The target is an immunoglobulin-like domain-containing protein from Phocaeicola, possibly just one domain of it. The site combines strand residues with neighbouring loops and offers acidic, basic and aromatic side chains.

Target sequence: MRVVPCVLGTSSDFICVDIFNNSDFRISCGTYYDFQRFQFNKWVDIDFGDMAWEAGIYYINRKRNRVLKCYLNKEKYKYTPGKYRVIKYVTIEKEIYEKRKVVADFILK

Starting nanobody (VHH) sequence: DVQLQESGGGLVQAGGSLRLSCAASGSISSFYSVGWWRQAPGKEREFVARIKWSGSIKLADSVKGRFTISIDSAENTLALQMNRLKPEDTAVYYCFAVEYSNYWGQGTQVTVSS

Folding the sequences together gives this model.
Amino acid sequence: MRVVPCVLGTSSDFICVDIFNNSDFRISCGTYYDFQRFQFNKWVDIDFGDMAWEAGIYYINRKRNRVLKCYLNKEKYKYTPGKYRVIKYVTIEKEIYEKRKVVADFILK
Amino acid sequence: DVQLQESGGGLVQAGGSLRLSCAASGSISSFYSVGWWRQAPGKEREFVARIKWSGSIKLADSVKGRFTISIDSAENTLALQMNRLKPEDTAVYYCFAVEYSNYWGQGTQVTVSS
């Protein structure tokens, strides 16, 4: 997974992540994501507080990619310049479904 | 569709303890976040505690040092141990989980008498 420029322009309110499915299986994820900030030589969770997540499921067919938006929620957290990362949680739809996290770093200036 | 069922609510005197449990129709440890919220009469629903899939735990400031949140993987339940209860802890307590959607239990009443 990597952070990419958004197709319809860049917004200060969200980042775009490109998730590429290199597997032979369909993968899926929900709307949920975590942000972390690199502070004091470790990754620290960004707490959005009382956040409701929209219901939804995104499918990515084998060998395909999908660009998803991850909102910064600036009304819930004050961002400062620094190194950040986004975490998405995906399910690999094999015979036994396997959950994995995918991570991408980005810099806010 | 995920179903959440709370248990363990009731009436208790101030200073007492209660343990709430939440059973899920799916694996409780597979949710991205699981936790507890509460709502007192005439007030907005407020956060109590949660555990993320990473193992990260957060408690509200008003309950730190008194409440403990845990997952029992063997019983497939989320628990809230509530110690040194105060009248202001009186509320309906809701189990909450996040995966592809937000899931809420029906709630369990906790009443703390002085």
């Amino acid at each position: 997974m990597r952070v990419v420029p958004c197709v319809l322009g860049t917004s200060s309110d969200f980042i775009c992540v490109d998730i590429f499915n290199n597997s032979d299986f369909r993968i899926s994820c929900g709307t949920y994501y975590d942000f972390q900030r690199f502070q004091f030589n470790k990754w620290v969770d960004i707490d959005f507080g009382d956040m409701a997540w929209e219901a939804g499921i995104y499918y990515i067919n084998r060998k395909r990619n999908r660009v998803l938006k991850c909102y910064l929620n600036k009304e819930k957290y004050k961002y400062t310049p620094g190194k950040y990362r986004v975490i998405k949680y995906v399910t690999i739809e094999k015979e036994i479904y396997e959950k994995r996290k995918v991570v991408a770093d980005f810099i806010l200036k | 569709d995920v179903q959440l069922q709370e248990s363990g609510g009731g009436l208790v005197q101030a200073g007492g303890s209660l343990r709430l449990s939440c059973a899920a129709s799916g694996s409780i440890s597979s949710f991205y976040s699981v936790g507890w919220w509460r709502q007192a009469p005439g007030k907005e629903r407020e956060f109590v505690a949660r555990i993320k899939w990473s193992g990260s735990i957060k408690l509200a400031d008003s309950v730190k040092g008194r409440f403990t949140i845990s997952i029992d993987s063997a019983e497939n339940t989320l628990a809230l141990q509530m110690n040194r209860l105060k009248p202001e802890d009186t509320a309906v307590y809701y189990c909450f989980a996040v995966e592809y959607s937000n899931y809420w239990g029906q709630g369990t009443q906790v009443t703390v008498s002085s």

Both chains are numbered sequentially, without an antibody numbering scheme. Every structure and binding effect here comes from computation, not experiment. Substitutions are always in the binder, and each trial is compared with the baseline, the best design so far.

Problem 1. Would Y32H+S33M+Y100D+S101R, in CDR1 and CDR3, make the starting binder hold the target more firmly?

Solution. Yes, more firmly, as predicted, and this becomes the baseline. The start has no reliable placement on the target. Now H32 rests against target Y32 and Y89 and hydrogen-bonds to target K99, M33 meets target Y32, and R101 meets target A55. D100 only grazes the surface. No single substitution can be credited.

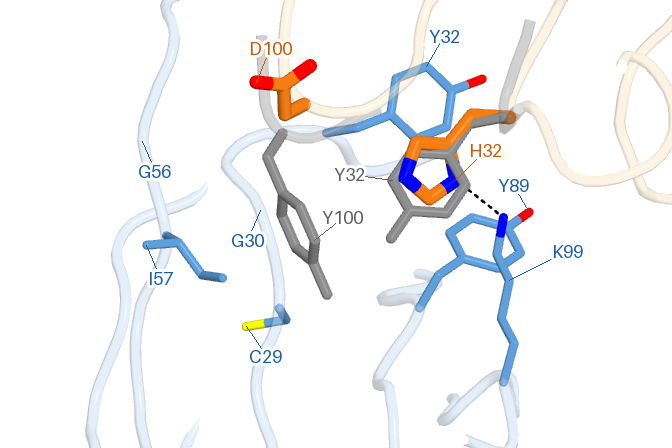
Y100D and Y32H near target Y32, G56, Y89 and K99, with old side chains gray, new ones orange and target residues blue. These views use one predicted model apiece and draw its polar contacts as dashes; the text counts only contacts that most of the models share.

Problem 2. Does W53Y, in CDR2, bring stronger binding than the baseline's?

Solution. Yes, stronger binding is predicted, and Y53 is kept. Both rings lie against target Y89 and K99, but the smaller one may fit better. Target K99 also trades its hydrogen bond with binder H32 for a salt bridge with binder E99.

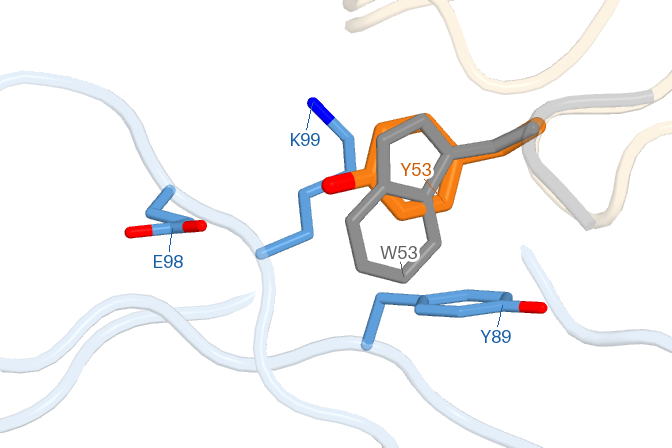
W53Y beside target Y89, E98 and K99.

Problem 3. Does R101L, in CDR3, lose or gain affinity?

Solution. It loses a great deal of predicted affinity and is discarded. R101 leans on target A55, whereas the leucine variant has no dependable pose. Arginine's reach or charge may matter on this acidic surface.

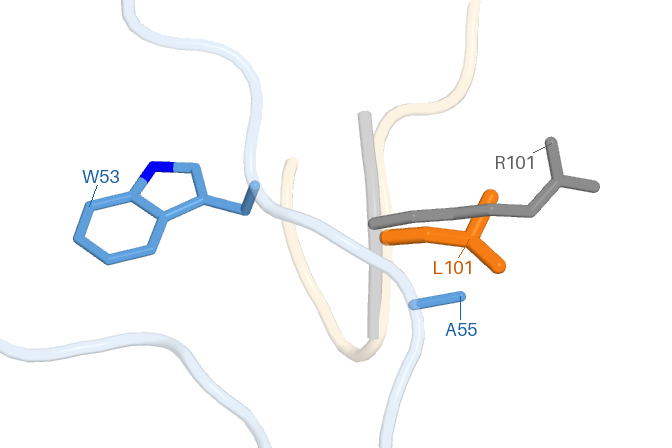
R101L beside target W53 and A55.

Problem 4. Predict the effect of Y53F, in CDR2, on complex formation.

Solution. Complex formation is predicted to be about unchanged, so Y53 stays. Phenylalanine keeps the packing against target Y89 and K99, suggesting that the ring matters more than the hydroxyl.

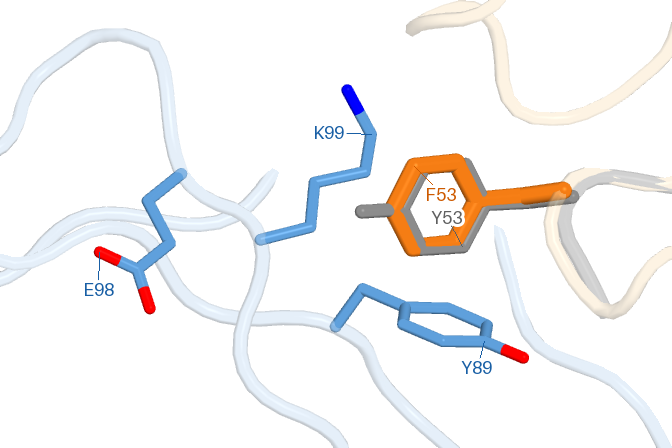
Y53F beside target Y89, E98 and K99.

Problem 5. What is the binding outcome of N102I, in CDR3?

Solution. A large predicted reduction, so N102 stays. It hydrogen-bonds to the backbone of target M51 and W53 and nestles against target A52 and W53. Isoleucine's side chain cannot form such bonds, which probably explains why the pose becomes uncertain.

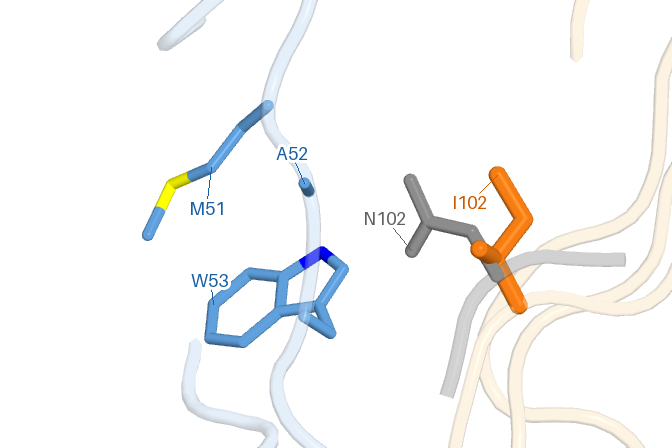
N102I beside target M51, A52 and W53.

Problem 6. What does Y53G+S56N+D100N+R101E, in CDR2 and CDR3, do to binding?

Solution. It greatly weakens predicted binding, and none of it is kept. No reliable pose remains. The set removes the ring lying on target Y89 and K99, replaces the serine bonded to target D45, neutralizes the peripheral D100 and reverses the charge beside target A55. These effects cannot be separated.

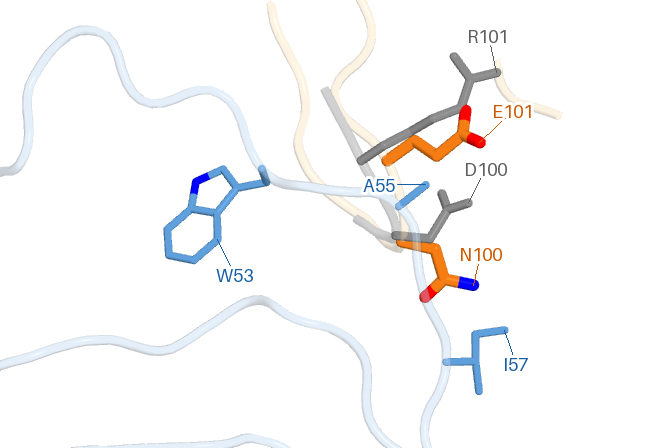
D100N and R101E near target W53, A55 and I57, with the variant laid onto the earlier design's pose.

Problem 7. With V98N in CDR3, would the binder grip the target more firmly?

Solution. No, far less firmly in the model, so the baseline stands. V98 sits against target Y32 and W53, while the asparagine variant finds no convincing placement. A polar amide probably suits this aromatic patch poorly.

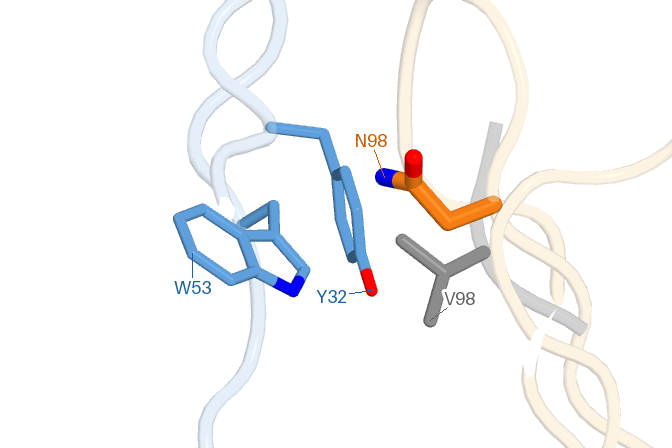
V98N beside target Y32 and W53.

Problem 8. Does M33F, in CDR1, bring stronger binding?

Solution. No, predicted binding weakens sharply, and M33 stays. Methionine touches target Y32, but with phenylalanine the pose is unreliable. A rigid ring may not fit where a flexible chain does.

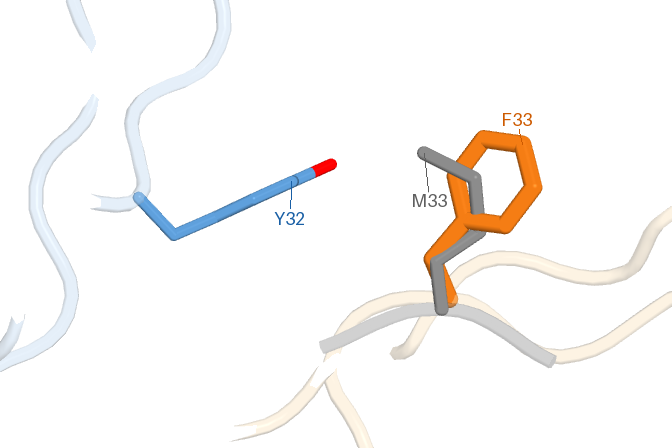
M33F beside target Y32.

Problem 9. Is affinity lost or gained with S54R, in CDR2?

Solution. Predicted affinity is lost, so S54 stays. Serine only brushes target Y89. Arginine reaches target E98 for a salt bridge, but binder R50 loses its own with target D47, apparently a poor trade.

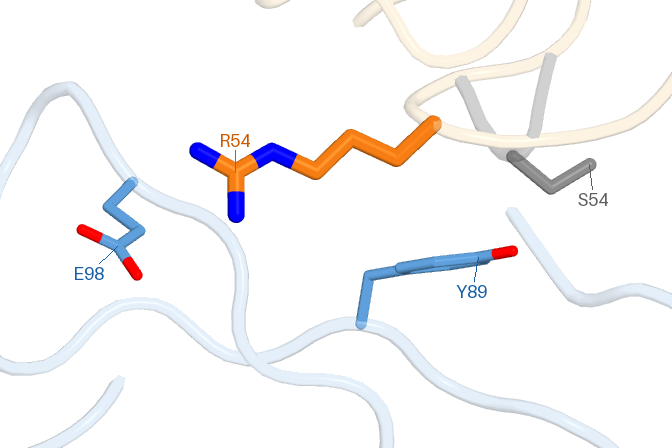
S54R beside target Y89 and E98.

Problem 10. Predict how R50L, in CDR2, affects complex formation.

Solution. Complex formation is predicted to be strongly disfavoured, and R50 stays. Arginine pairs with target D45 and D47, whereas leucine makes no lasting contact. Binder W37 also loses its packing on target G49, as does binder K52 on target D34, suggesting that R50 anchors the surrounding interface.

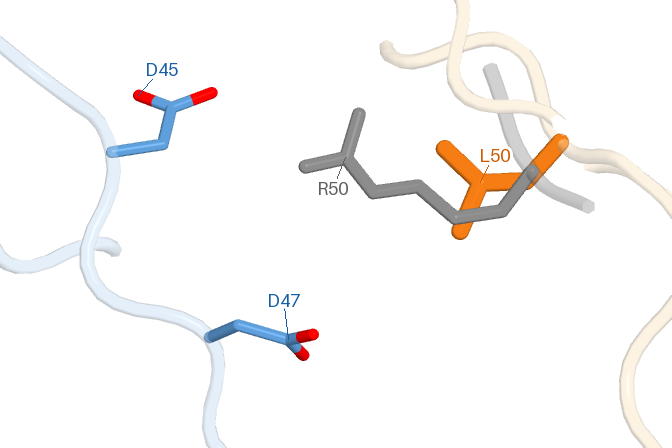
R50L beside target D45 and D47.

Problem 11. What is the binding outcome of Y53Q, in CDR2?

Solution. A steep predicted reduction, leaving the baseline in place. Without the ring against target Y89 and K99, the pose is uncertain. Glutamine probably lacks the broad, flat face this spot favours.

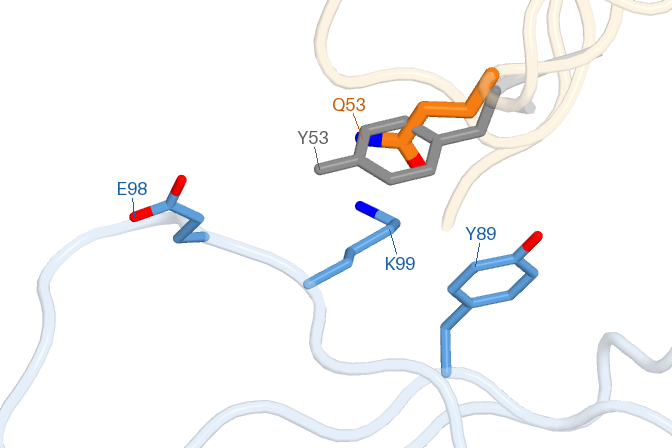
Y53Q near target Y89, E98 and K99, with the variant laid onto the earlier design's pose.

Problem 12. What does K52R, in CDR2, do to binding?

Solution. It markedly weakens predicted binding, so K52 stays. Lysine forms salt bridges with target D34 and D45. Arginine keeps them, adds target D47 and hydrogen-bonds to the backbone of target I46. These richer contacts do not explain the loss.

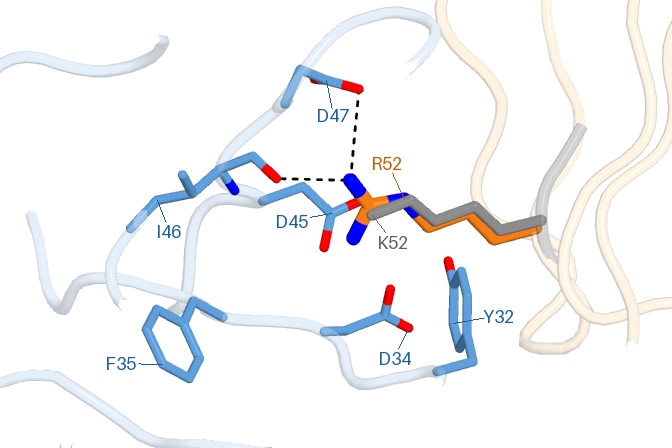
K52R among target D34, D45, I46 and D47.

Problem 13. Would S54N, in CDR2, give a firmer hold on the target?

Solution. No, the predicted hold is much weaker, and the substitution is dropped. Serine's faint contact with target Y89 hardly explains the loss of a trustworthy pose. Since arginine also does worse, this position may prefer a small residue.

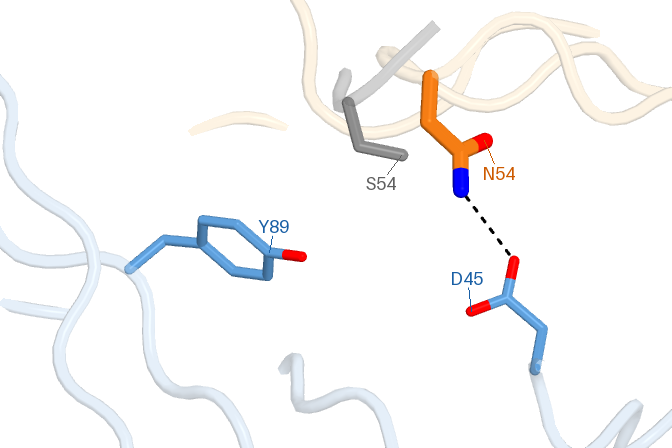
S54N near target D45 and Y89.

Problem 14. Does S56G, in CDR2, bring stronger binding than the baseline's?

Solution. No, computed binding weakens greatly, so S56 stays. Glycine gives up the hydrogen bond to target D45, and binder R50 loses its salt bridge with target D47. The hydroxyl probably helps organize this charged network.

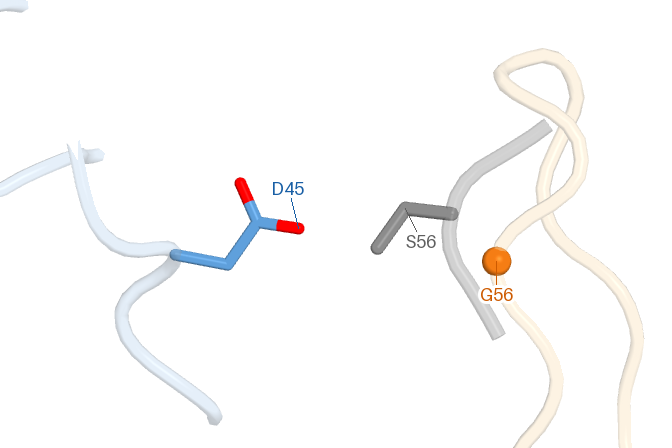
S56G beside target D45.

Problem 15. Does S30T, in CDR1, lose or gain affinity?

Solution. Neither, by prediction, and S30 stays. Both residues hydrogen-bond to target K99 through the binder's backbone, which likely explains the tolerance. Binder E99 loses its salt bridge with target K99 at no apparent cost.

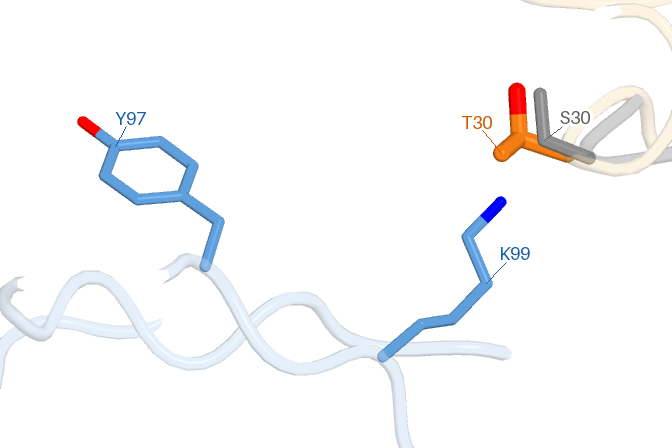
S30T near target Y97 and K99.

Problem 16. Predict the effect of Y53K, in CDR2, on complex formation.

Solution. It is predicted to be heavily disfavoured, so Y53 stays. Tyrosine's packing on target Y89 and K99 gives way to an unreliable pose. Like glutamine, lysine lacks a ring, and target K99 may also repel it.

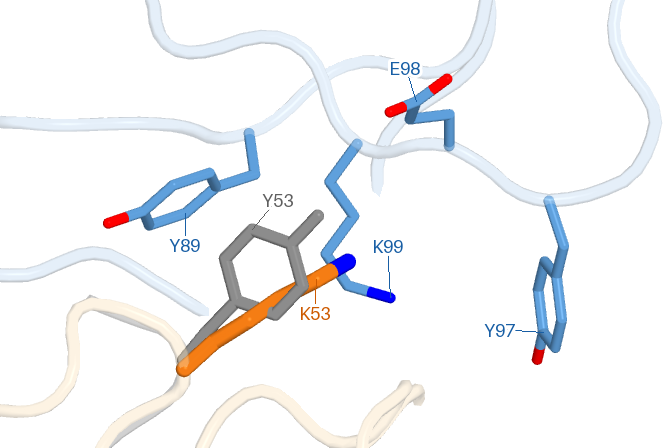
Y53K near target Y89, Y97, E98 and K99, with the variant laid onto the earlier design's pose.

Problem 17. What is the binding outcome of V98I, in CDR3?

Solution. A predicted improvement, and I98 joins the baseline. Like valine, isoleucine presses against target Y32 and W53, and its extra carbon may fill the space better. The gain comes despite the loss of binder M33's packing on target Y32 and binder E99's salt bridge with target K99.

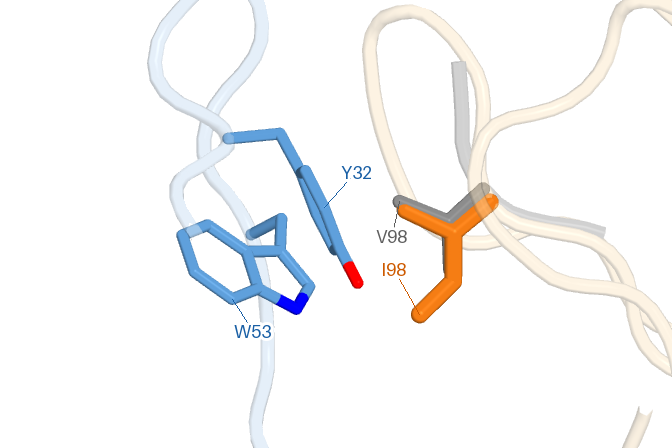
V98I beside target Y32 and W53.

Problem 18. What does E99P, in CDR3, do to binding?

Solution. It strengthens predicted binding, and P99 is kept. Neither residue makes a persistent target contact here, but binder R101 now also rests on target E54. Proline may act indirectly by stiffening the loop in a useful shape.

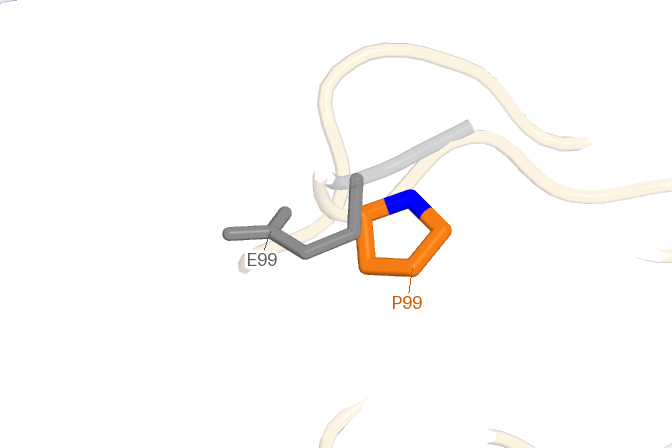
E99P, with no target residue close enough to be drawn.

The best design overall carries Y32H+S33M+W53Y+V98I+E99P+Y100D+S101R. It is predicted to bind far better than the start, with a confidently modelled interface in which binder M33 again touches target Y32.

Final sequence: DVQLQESGGGLVQAGGSLRLSCAASGSISSFHMVGWWRQAPGKEREFVARIKYSGSIKLADSVKGRFTISIDSAENTLALQMNRLKPEDTAVYYCFAIPDRNYWGQGTQVTVSS

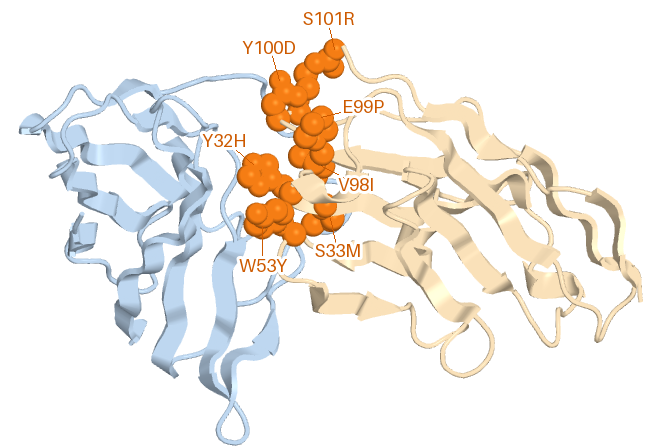
The whole final complex, with the target pale blue, the binder pale orange and side chains that differ from the start as orange spheres.

The predictions favour a binder that meets the target's acidic cluster of D34, D45 and D47 with arginine at 50, lysine at 52 and a serine hydroxyl at 56. Binder K58 also pairs with target D47, and framework W37 covers target G49 and D50, though neither is varied.

Against target Y89 and K99, the predictions favour tyrosine or phenylalanine at binder position 53. Target Y32 and W53 suit a branched hydrophobic residue at 98, preferably isoleucine, with binder H32 and M33 also on target Y32. Along the target loop from M51 to A55, asparagine at 102 supplies hydrogen bonds to the backbone and arginine at 101 adds packing, apparently helped by proline at 99. Binder position 30 accepts serine or threonine.

The predictions argue against glutamine or lysine at 53, asparagine at 98, phenylalanine at 33, larger residues at 54, glycine at 56, and aliphatic replacements at 50, 101 or 102. Extra salt bridges are no guarantee of better modelled binding, as arginine at 52 or 54 shows.